The target is a bacterial OmpR/PhoB-type domain-containing protein.

Target sequence: MLILTFEDSEEEILNHIISCVNTGARAFQVIENAKTNLSFNGLEIDNINRLVRKQKQEIDLTFTEFEILYLLANNLGRVFSKEQIYDIVWKESYSGDYNIVMSHIRNLREKIEDNPSKPIYIQTVWGVGYRFNKNLSSGL

Starting minibinder sequence: SNPGDEKRTIRFTVRLKSGEILDITITIITDENGNERIFIKIVREDGSVLWVIIYVTEDSVTVYKLN

Predicted structure:
């Protein structure tokens, strides 16, 4: 049920679409990429300049590695499945091998974790997905 | 998409009161349990793109506004 209308703004269009799917008493939330700078135990993430530093040293991440890191770190403690990470980072419905997400996570860990075998930043929640550790001290 | 998923794509344009034309693509993926993943792409006249992803379950609606 989509209606072509003249609207005052793109936000009004989005609100109409959301109203079409949110019918009834459901838990509702909106998540936005709002934070520009994040810092956790010496890992610094600058979303404006797309820069990552570990112990004040710049770390070269691929576009995809940065997008995954920022997604997780911006949503501290939220668990994302491989499917959700793919959807959000690639911005398309999955049509291939979700294992590509696992490969990017492995490469990301090799670059940012002190011990990739025992990661402290990007945690696996077995059977569910991945999350950024919510127990890290900000700015320390 | 996974086997058993249904996929529907809807494309349309909208003219805002400012005169700007937006190109909108909505892709809806519904799994066997009726859960939906909705991908919304809004292309502005300057070429910039707004992505929105909506996850709908029986109990929840979660909206990710990207960019």
């Amino acid at each position: 049920m989509l209606i072509l209308t003249f609207e005052d703004s793109e936000e009004e269009i989005l609100n109409h679409i959301i109203s079409c799917v949110n019918t009834g008493a459901r838990a509702f939330q909106v998540i936005e990429n709002a934070k520009t700078n994040l810092s956790f135990n010496g890992l610094e993430i600058d979303n404006i300049n797309r820069l990552v530093r570990k112990q004040k040293q710049e770390i070269d991440l691929t576009f995809t590695e940065f997008e995954i890191l920022y997604l997780l770190a911006n949503n501290l403690g939220r668990v994302f499945s491989k499917e959700q990470i793919y959807d959000i980072v690639w911005k398309e419905s999955y049509s291939g091998d979700y294992n590509i997400v696992m490969s990017h996570i492995r490469n990301l860990r090799e670059k940012i974790e002190d011990n990739p075998s025992k990661p402290i930043y990007i945690q696996t929640v077995w059977g569910v997905g991945y999350r950024f550790n919510k127990n890290l001290s900000s700015g320390l | 998409s996974n086997p058993g998923d249904e996929k529907r794509t809807i494309r349309f344009t909208v003219r805002l009161k400012s005169g700007e034309i937006l190109d909108i693509t909505i892709t809806i993926i519904t799994d066997e349990n009726g859960n939906e993943r909705i991908f919304i792409k809004i292309v502005r006249e300057d070429g910039s793109v707004l992505w929105v992803i909506i996850y709908v379950t029986e109990d929840s609606v979660t909206v990710y506004k990207l960019n």

Every structure here is computer-generated, and every effect on binding is predicted from those structures rather than measured.

The first mutant carries two binder substitutions, Y55→H and K65→E. Y55, on strand 4, rests against target Q84 and hydrogen-bonds to D87; K65, on strand 5, lies against target V30 and E32 and pairs its backbone with I31. Predicted affinity falls sharply, so the starting design remains the parent sequence, the best so far and the basis for the next mutant. No reliable bound arrangement emerges. A glutamate near target E32 may be repelled, but the two substitutions cannot be separated here.

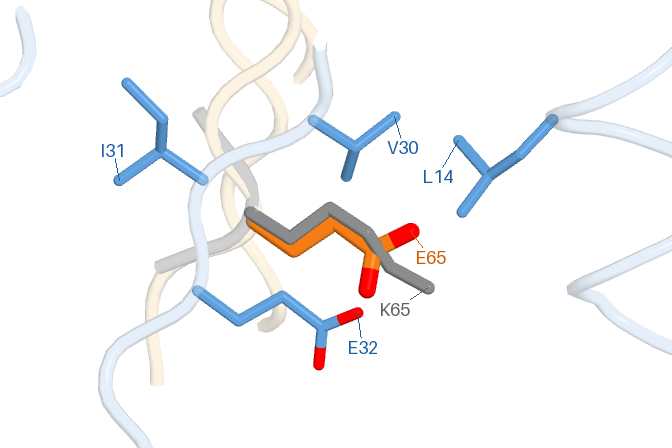
K65→E on the parent's pose near target L14, V30, I31 and E32, with the old side chain gray, the new one orange and target residues blue. Dashes in these pictures mark polar contacts in a single prediction; only those that persist from model to model count as bonds in the text.

L50→R changes a strand 4 leucine that only grazes target E10 and L14. This mutant comes out ahead in the prediction and becomes the parent sequence. The arginine forms salt bridges with E10 and E11 on a target helix. Its long, positively charged side chain probably makes use of an acidic patch to which leucine offers little.

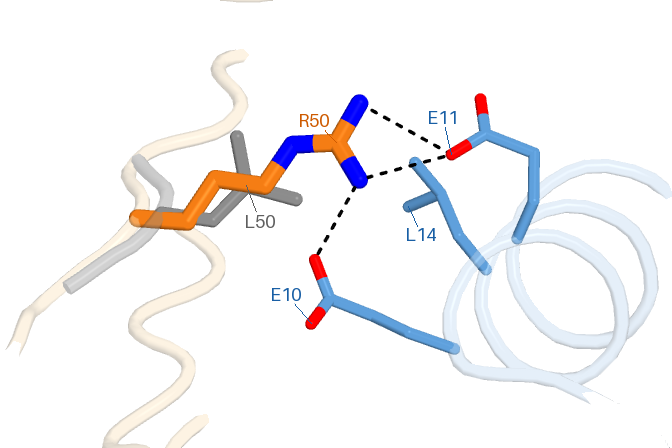
L50→R beside target E10, E11 and L14.

Next, K65→E is made alone. In the new parent, the lysine forms salt bridges with target E11 and E32, touches L14 and V30, and makes backbone hydrogen bonds to I31, N33 and A34. The result is a large fall in predicted affinity. Glutamate keeps the I31 backbone bond and the packing against V30 and E32, but places a negative charge near E11 and E32. Attraction has likely turned into repulsion.

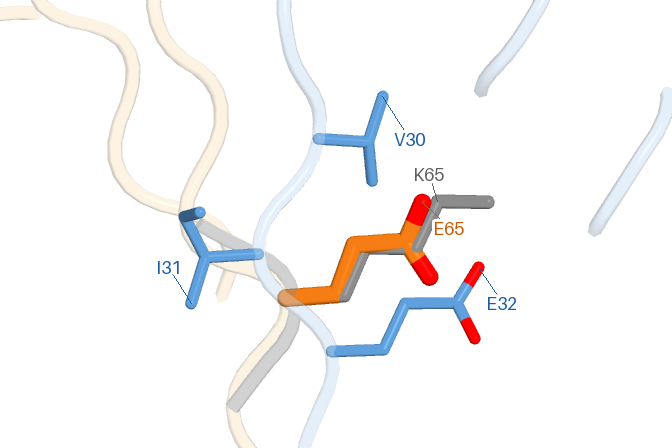
K65→E with target V30, I31 and E32.

L16→K and K65→L together replace a strand 1 leucine lying against target S9 and E10, and the same lysine that bridges to E11 and E32. The pair comes out far behind in the prediction, and the binder cannot be placed with confidence. Losing the positive charge at 65 would fit the previous result, although the lysine at 16 may also contribute.

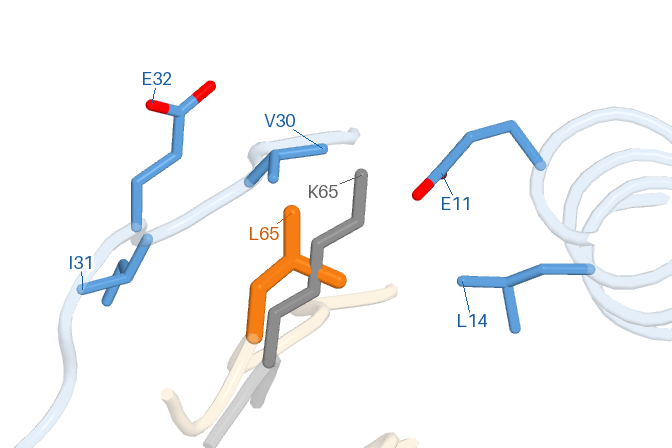
K65→L among target E11, L14, V30, I31 and E32.

R50→N exchanges the binder arginine that pairs with target E10 and E11 for a shorter, neutral amide. Predicted affinity falls. Asparagine still touches E10 and hydrogen-bonds to it, but the salt bridges disappear, as does one between binder K17 and target D8. Polarity alone seems a poor replacement for charge and reach.

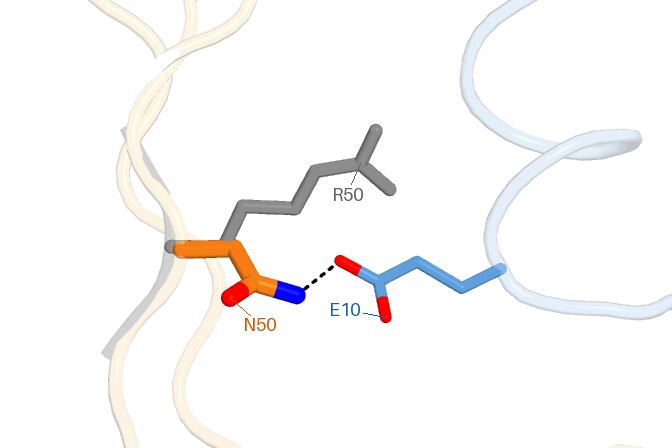
R50→N next to target E10.

V52→P and V56→G both alter strand 4, where V52 sits against target L14 and V56 brushes V21 and R26. In the prediction, this mutant comes out far behind, with no dependable placement on the target. Proline lacks the backbone NH used in sheet hydrogen bonding, and glycine adds flexibility, so either might undermine the strand.

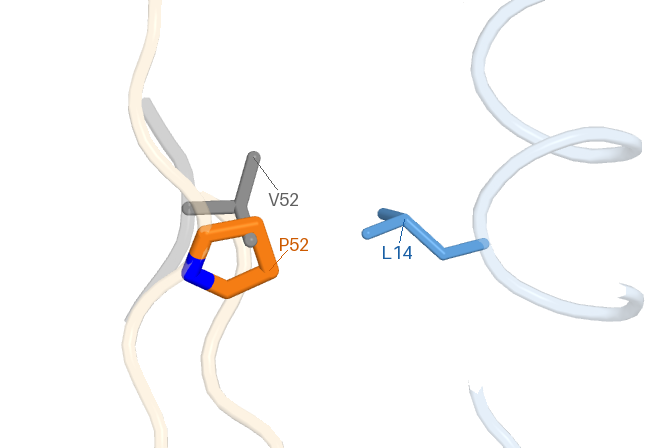
V52→P on the parent's pose, beside target L14.

Y55→L replaces a strand 4 tyrosine that, in this model of the parent, only skims the target's own R50. Predicted affinity is essentially unchanged, and the parent sequence keeps tyrosine. Leucine settles against target R50 and F63 without evident benefit, suggesting that the ring and hydroxyl are dispensable in this setting.

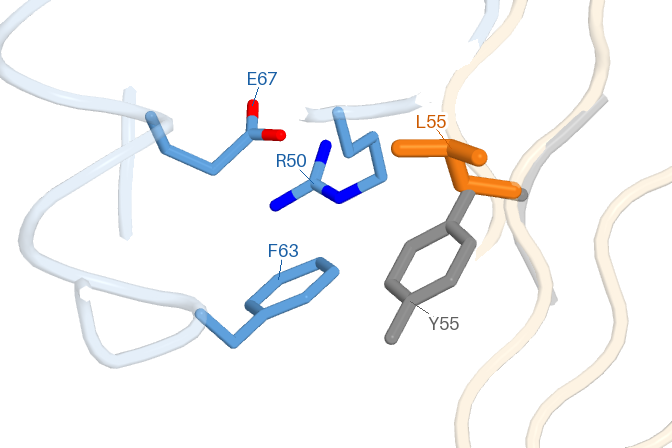
Y55→L with target R50, F63 and E67.

On strand 3, R37→N shortens an arginine that here makes glancing contact with target I48, N49 and R50. The prediction puts mutant and parent about level, so the substitution is not carried forward. Asparagine just reaches I48. Elsewhere, binder T13 gains backbone bonds to target L2 and L4, a reminder that added contacts need not improve the prediction.

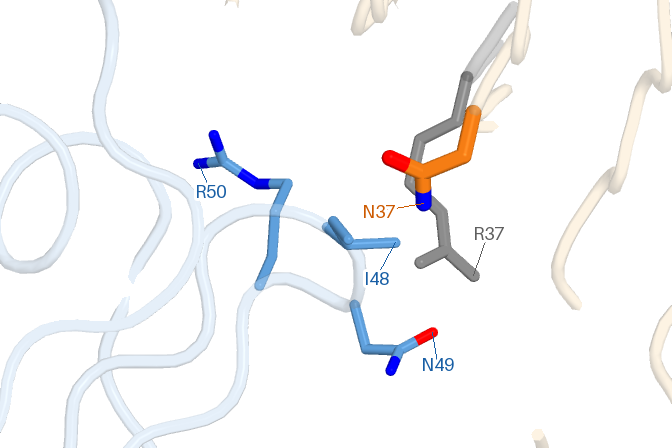
R37→N near target I48, N49 and R50.

T57→V and D59→M come as a pair. T57, on strand 4, lightly touches target R26, while D59, in the following loop, bonds backbone to backbone with A27. Predicted affinity falls steeply, and there is no trustworthy complex to inspect. Replacing polar residues with hydrophobic ones may disfavor the turn into strand 5, though neither substitution can be singled out.

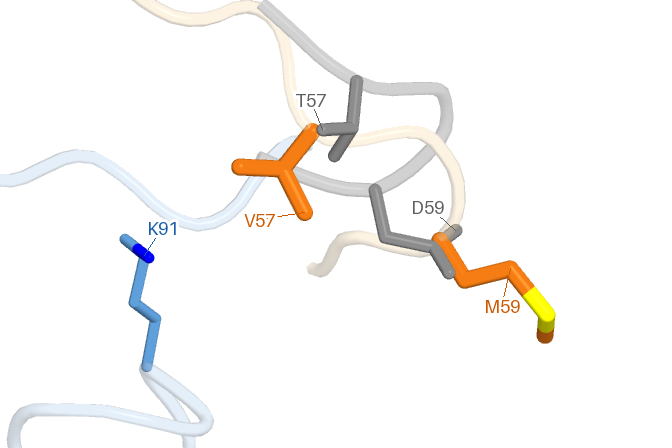
T57→V and D59→M on the parent's pose, with target K91 drawn.

R50→I puts a branched hydrocarbon in place of the binder arginine bridging to target E10 and E11. It comes out behind in the prediction. Isoleucine rests against E10 but cannot pair with its charge. Leucine, asparagine and isoleucine all trail arginine here, which points to a long, positive side chain as the useful feature.

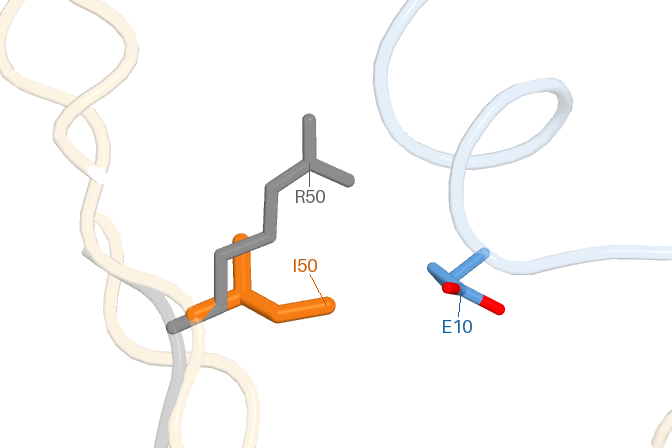
R50→I beside target E10.

Another mutant combines L16→F, at the strand 1 contact with target S9 and E10, and D59→E, at the loop residue whose backbone bonds to A27. Predicted affinity rises, and both substitutions join R50 in the parent sequence. Phenylalanine spreads across target E7, D8, S9, E10 and I13, while E59 keeps the A27 bond. The ring's broader packing plausibly outweighs the contacts that binder K17 loses with target E7 and D8, but no mutant isolates it from D59→E.

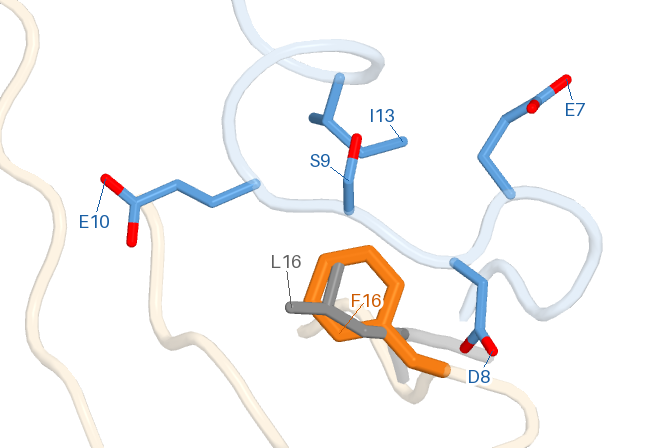
L16→F with target E7, D8, S9, E10 and I13.

V14→T introduces a hydroxyl where a strand 1 valine meets target I13. The mutant comes out behind its parent in the prediction. Threonine hydrogen-bonds to the backbone of target L4 and touches F6 instead of I13, while binder T13 loses its backbone bonds to L2 and L4. The new polar contact apparently does not repay the lost packing and pairing.

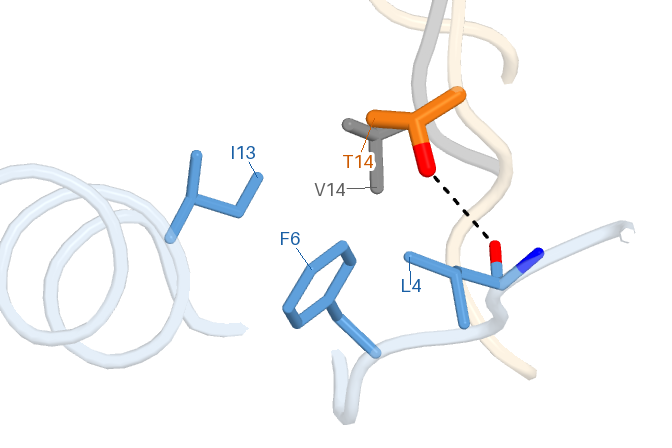
V14→T near target L4, F6 and I13.

N2→D and V14→I change a loop asparagine that grazes target Y94 and, again, the valine against I13. There is a fall in predicted affinity. Aspartate finds no consistent partner; isoleucine touches target F6 and I13, but binder T13 loses its bond to L4 and binder R37 its salt bridge to D87. Both replacements of V14 coincide with disturbed pairing next door, so valine may simply fit better, although N2→D could share the blame.

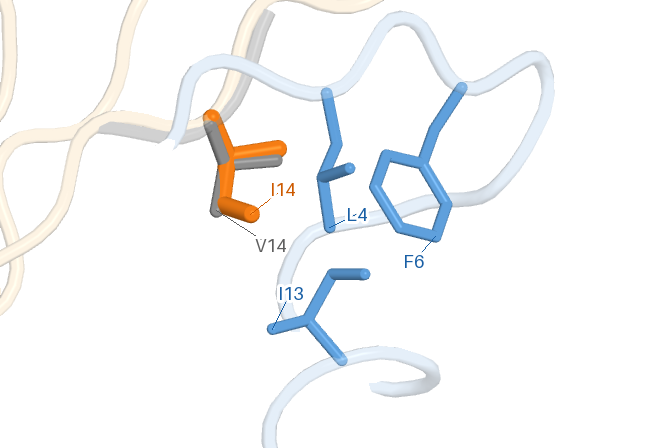
V14→I with target L4, F6 and I13.

Y64→F removes the hydroxyl from a strand 5 tyrosine nestled among target I31, F80 and I88. Predicted affinity rises sharply, and F64 enters the parent sequence. The ring retains those neighbors and adds contact with target R78. A likely explanation is that this largely hydrophobic pocket suits a plain ring: burying a hydroxyl costs energy unless a partner replaces its hydrogen bonds to water.

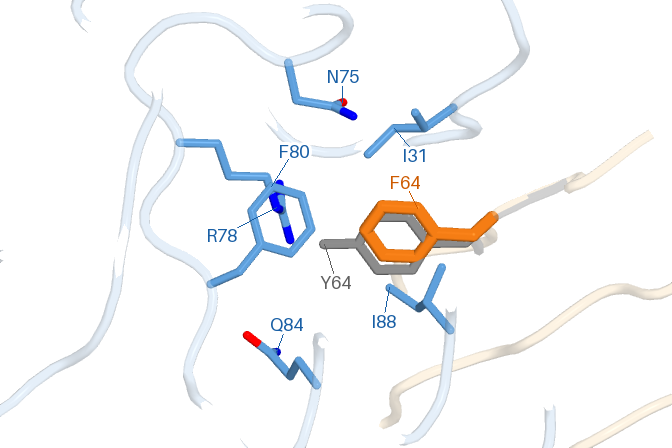
Y64→F among target I31, N75, R78, F80, Q84 and I88.

R44→Q neutralizes a strand 3 arginine that forms a salt bridge with target E10. The prediction places it far behind the parent. Glutamine manages a hydrogen bond to E10, and binder F64 loses contact with target R78. As at binder position 50, a neutral amide appears unable to stand in for a positive charge facing this acidic patch.

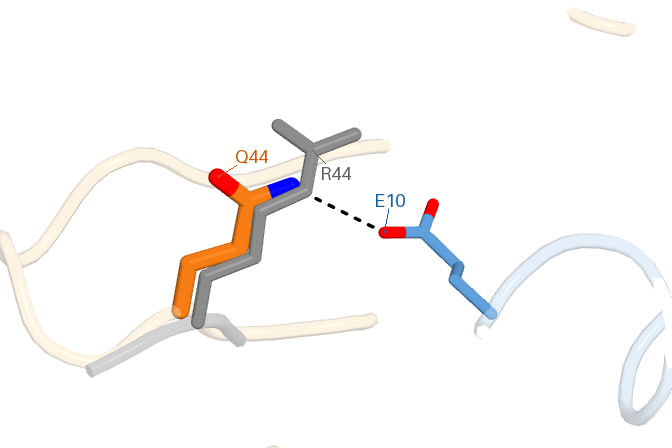
R44→Q next to target E10.

N2→W puts a bulky ring near the binder's N terminus, where asparagine now only brushes target Y98. Predicted affinity holds about steady, and N2 stays. Tryptophan makes marginal contact with target E83, Y94, G96 and Y98. It seems to find no pocket, so its extra surface counts for little.

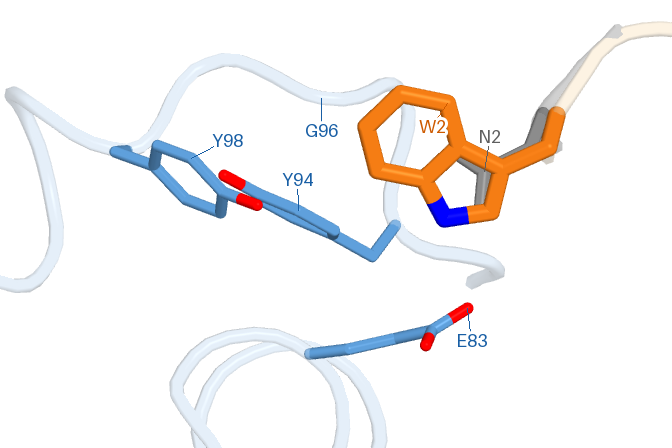
N2→W near target E83, Y94, G96 and Y98.

V61→N alters a strand 5 valine that lies against target N22 and F28 and pairs its backbone with A27 and Q29. A steep fall in predicted affinity follows. The binder shifts on the target, and asparagine has no lasting contact there. Valine is hydrophobic and favors strands, whereas asparagine is polar and common in turns, so the substitution probably undoes packing and backbone pairing together.

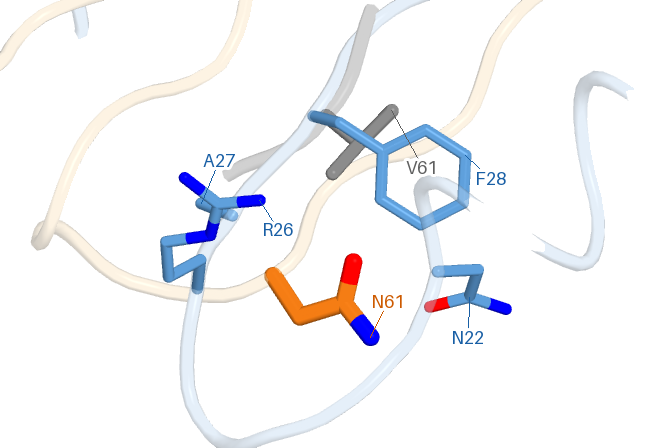
V61→N with target N22, R26, A27 and F28.

F64→W enlarges the binder ring held by target I31, R78, F80 and I88. This mutant comes out far behind in the prediction. Tryptophan keeps those contacts and reaches target L71 and N75, but binder L66 loses a backbone hydrogen bond to N33. The larger ring may crowd the pocket and nudge the end of the strand away. With tyrosine also trailing phenylalanine, the site appears to dislike extra bulk or polarity.

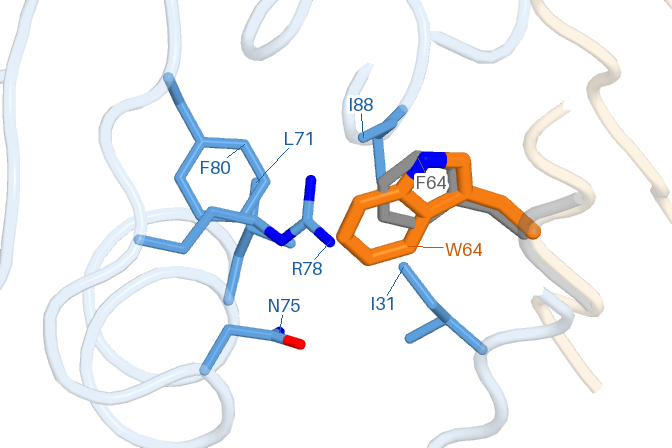
F64→W among target I31, L71, N75, R78, F80 and I88.

The best design overall carries L16→F, L50→R, D59→E and Y64→F. It comes out far ahead of the starting design in the prediction, and its interface is modelled with confidence.

Final sequence: SNPGDEKRTIRFTVRFKSGEILDITITIITDENGNERIFIKIVREDGSVRWVIIYVTEESVTVFKLN

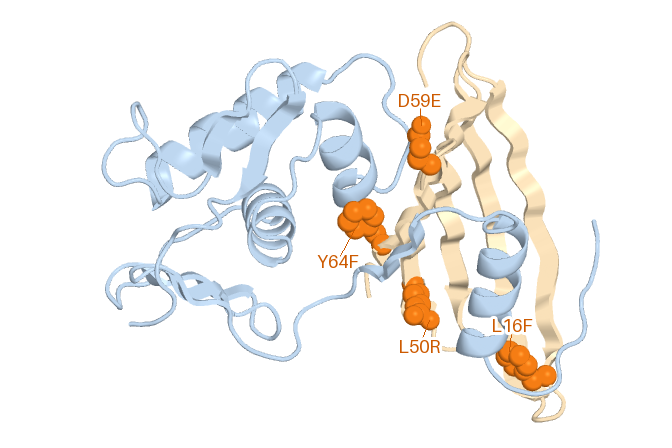
The final complex, with the target pale blue, the binder pale orange and the side chains that differ from the start as orange spheres.

The predictions favor a binder whose strand 5 pairs with target A27, Q29 and I31 through the backbones of V61, V63 and K65. Along that strand, they prefer a hydrophobic, strand-forming valine at 61, phenylalanine at 64 for the pocket lined by target I31, F80 and I88, and a positive charge at 65 near target E11 and E32. They also favor long, positive side chains at binder positions 44 and 50, facing the E10 and E11 patch. Near target I13, valine is the preferred residue at 14, and phenylalanine at 16 looks useful, though it is tested only alongside E59.

The substitutions to avoid, by these predictions, are neutral or acidic replacements for those positive charges, a larger or more polar ring at 64, and asparagine at 61. Paired substitutions also caution against proline and glycine in strand 4 and hydrophobic residues around the turn that follows. Binder positions 2, 37 and 55 tolerate the single substitutions tried, with no predicted gain.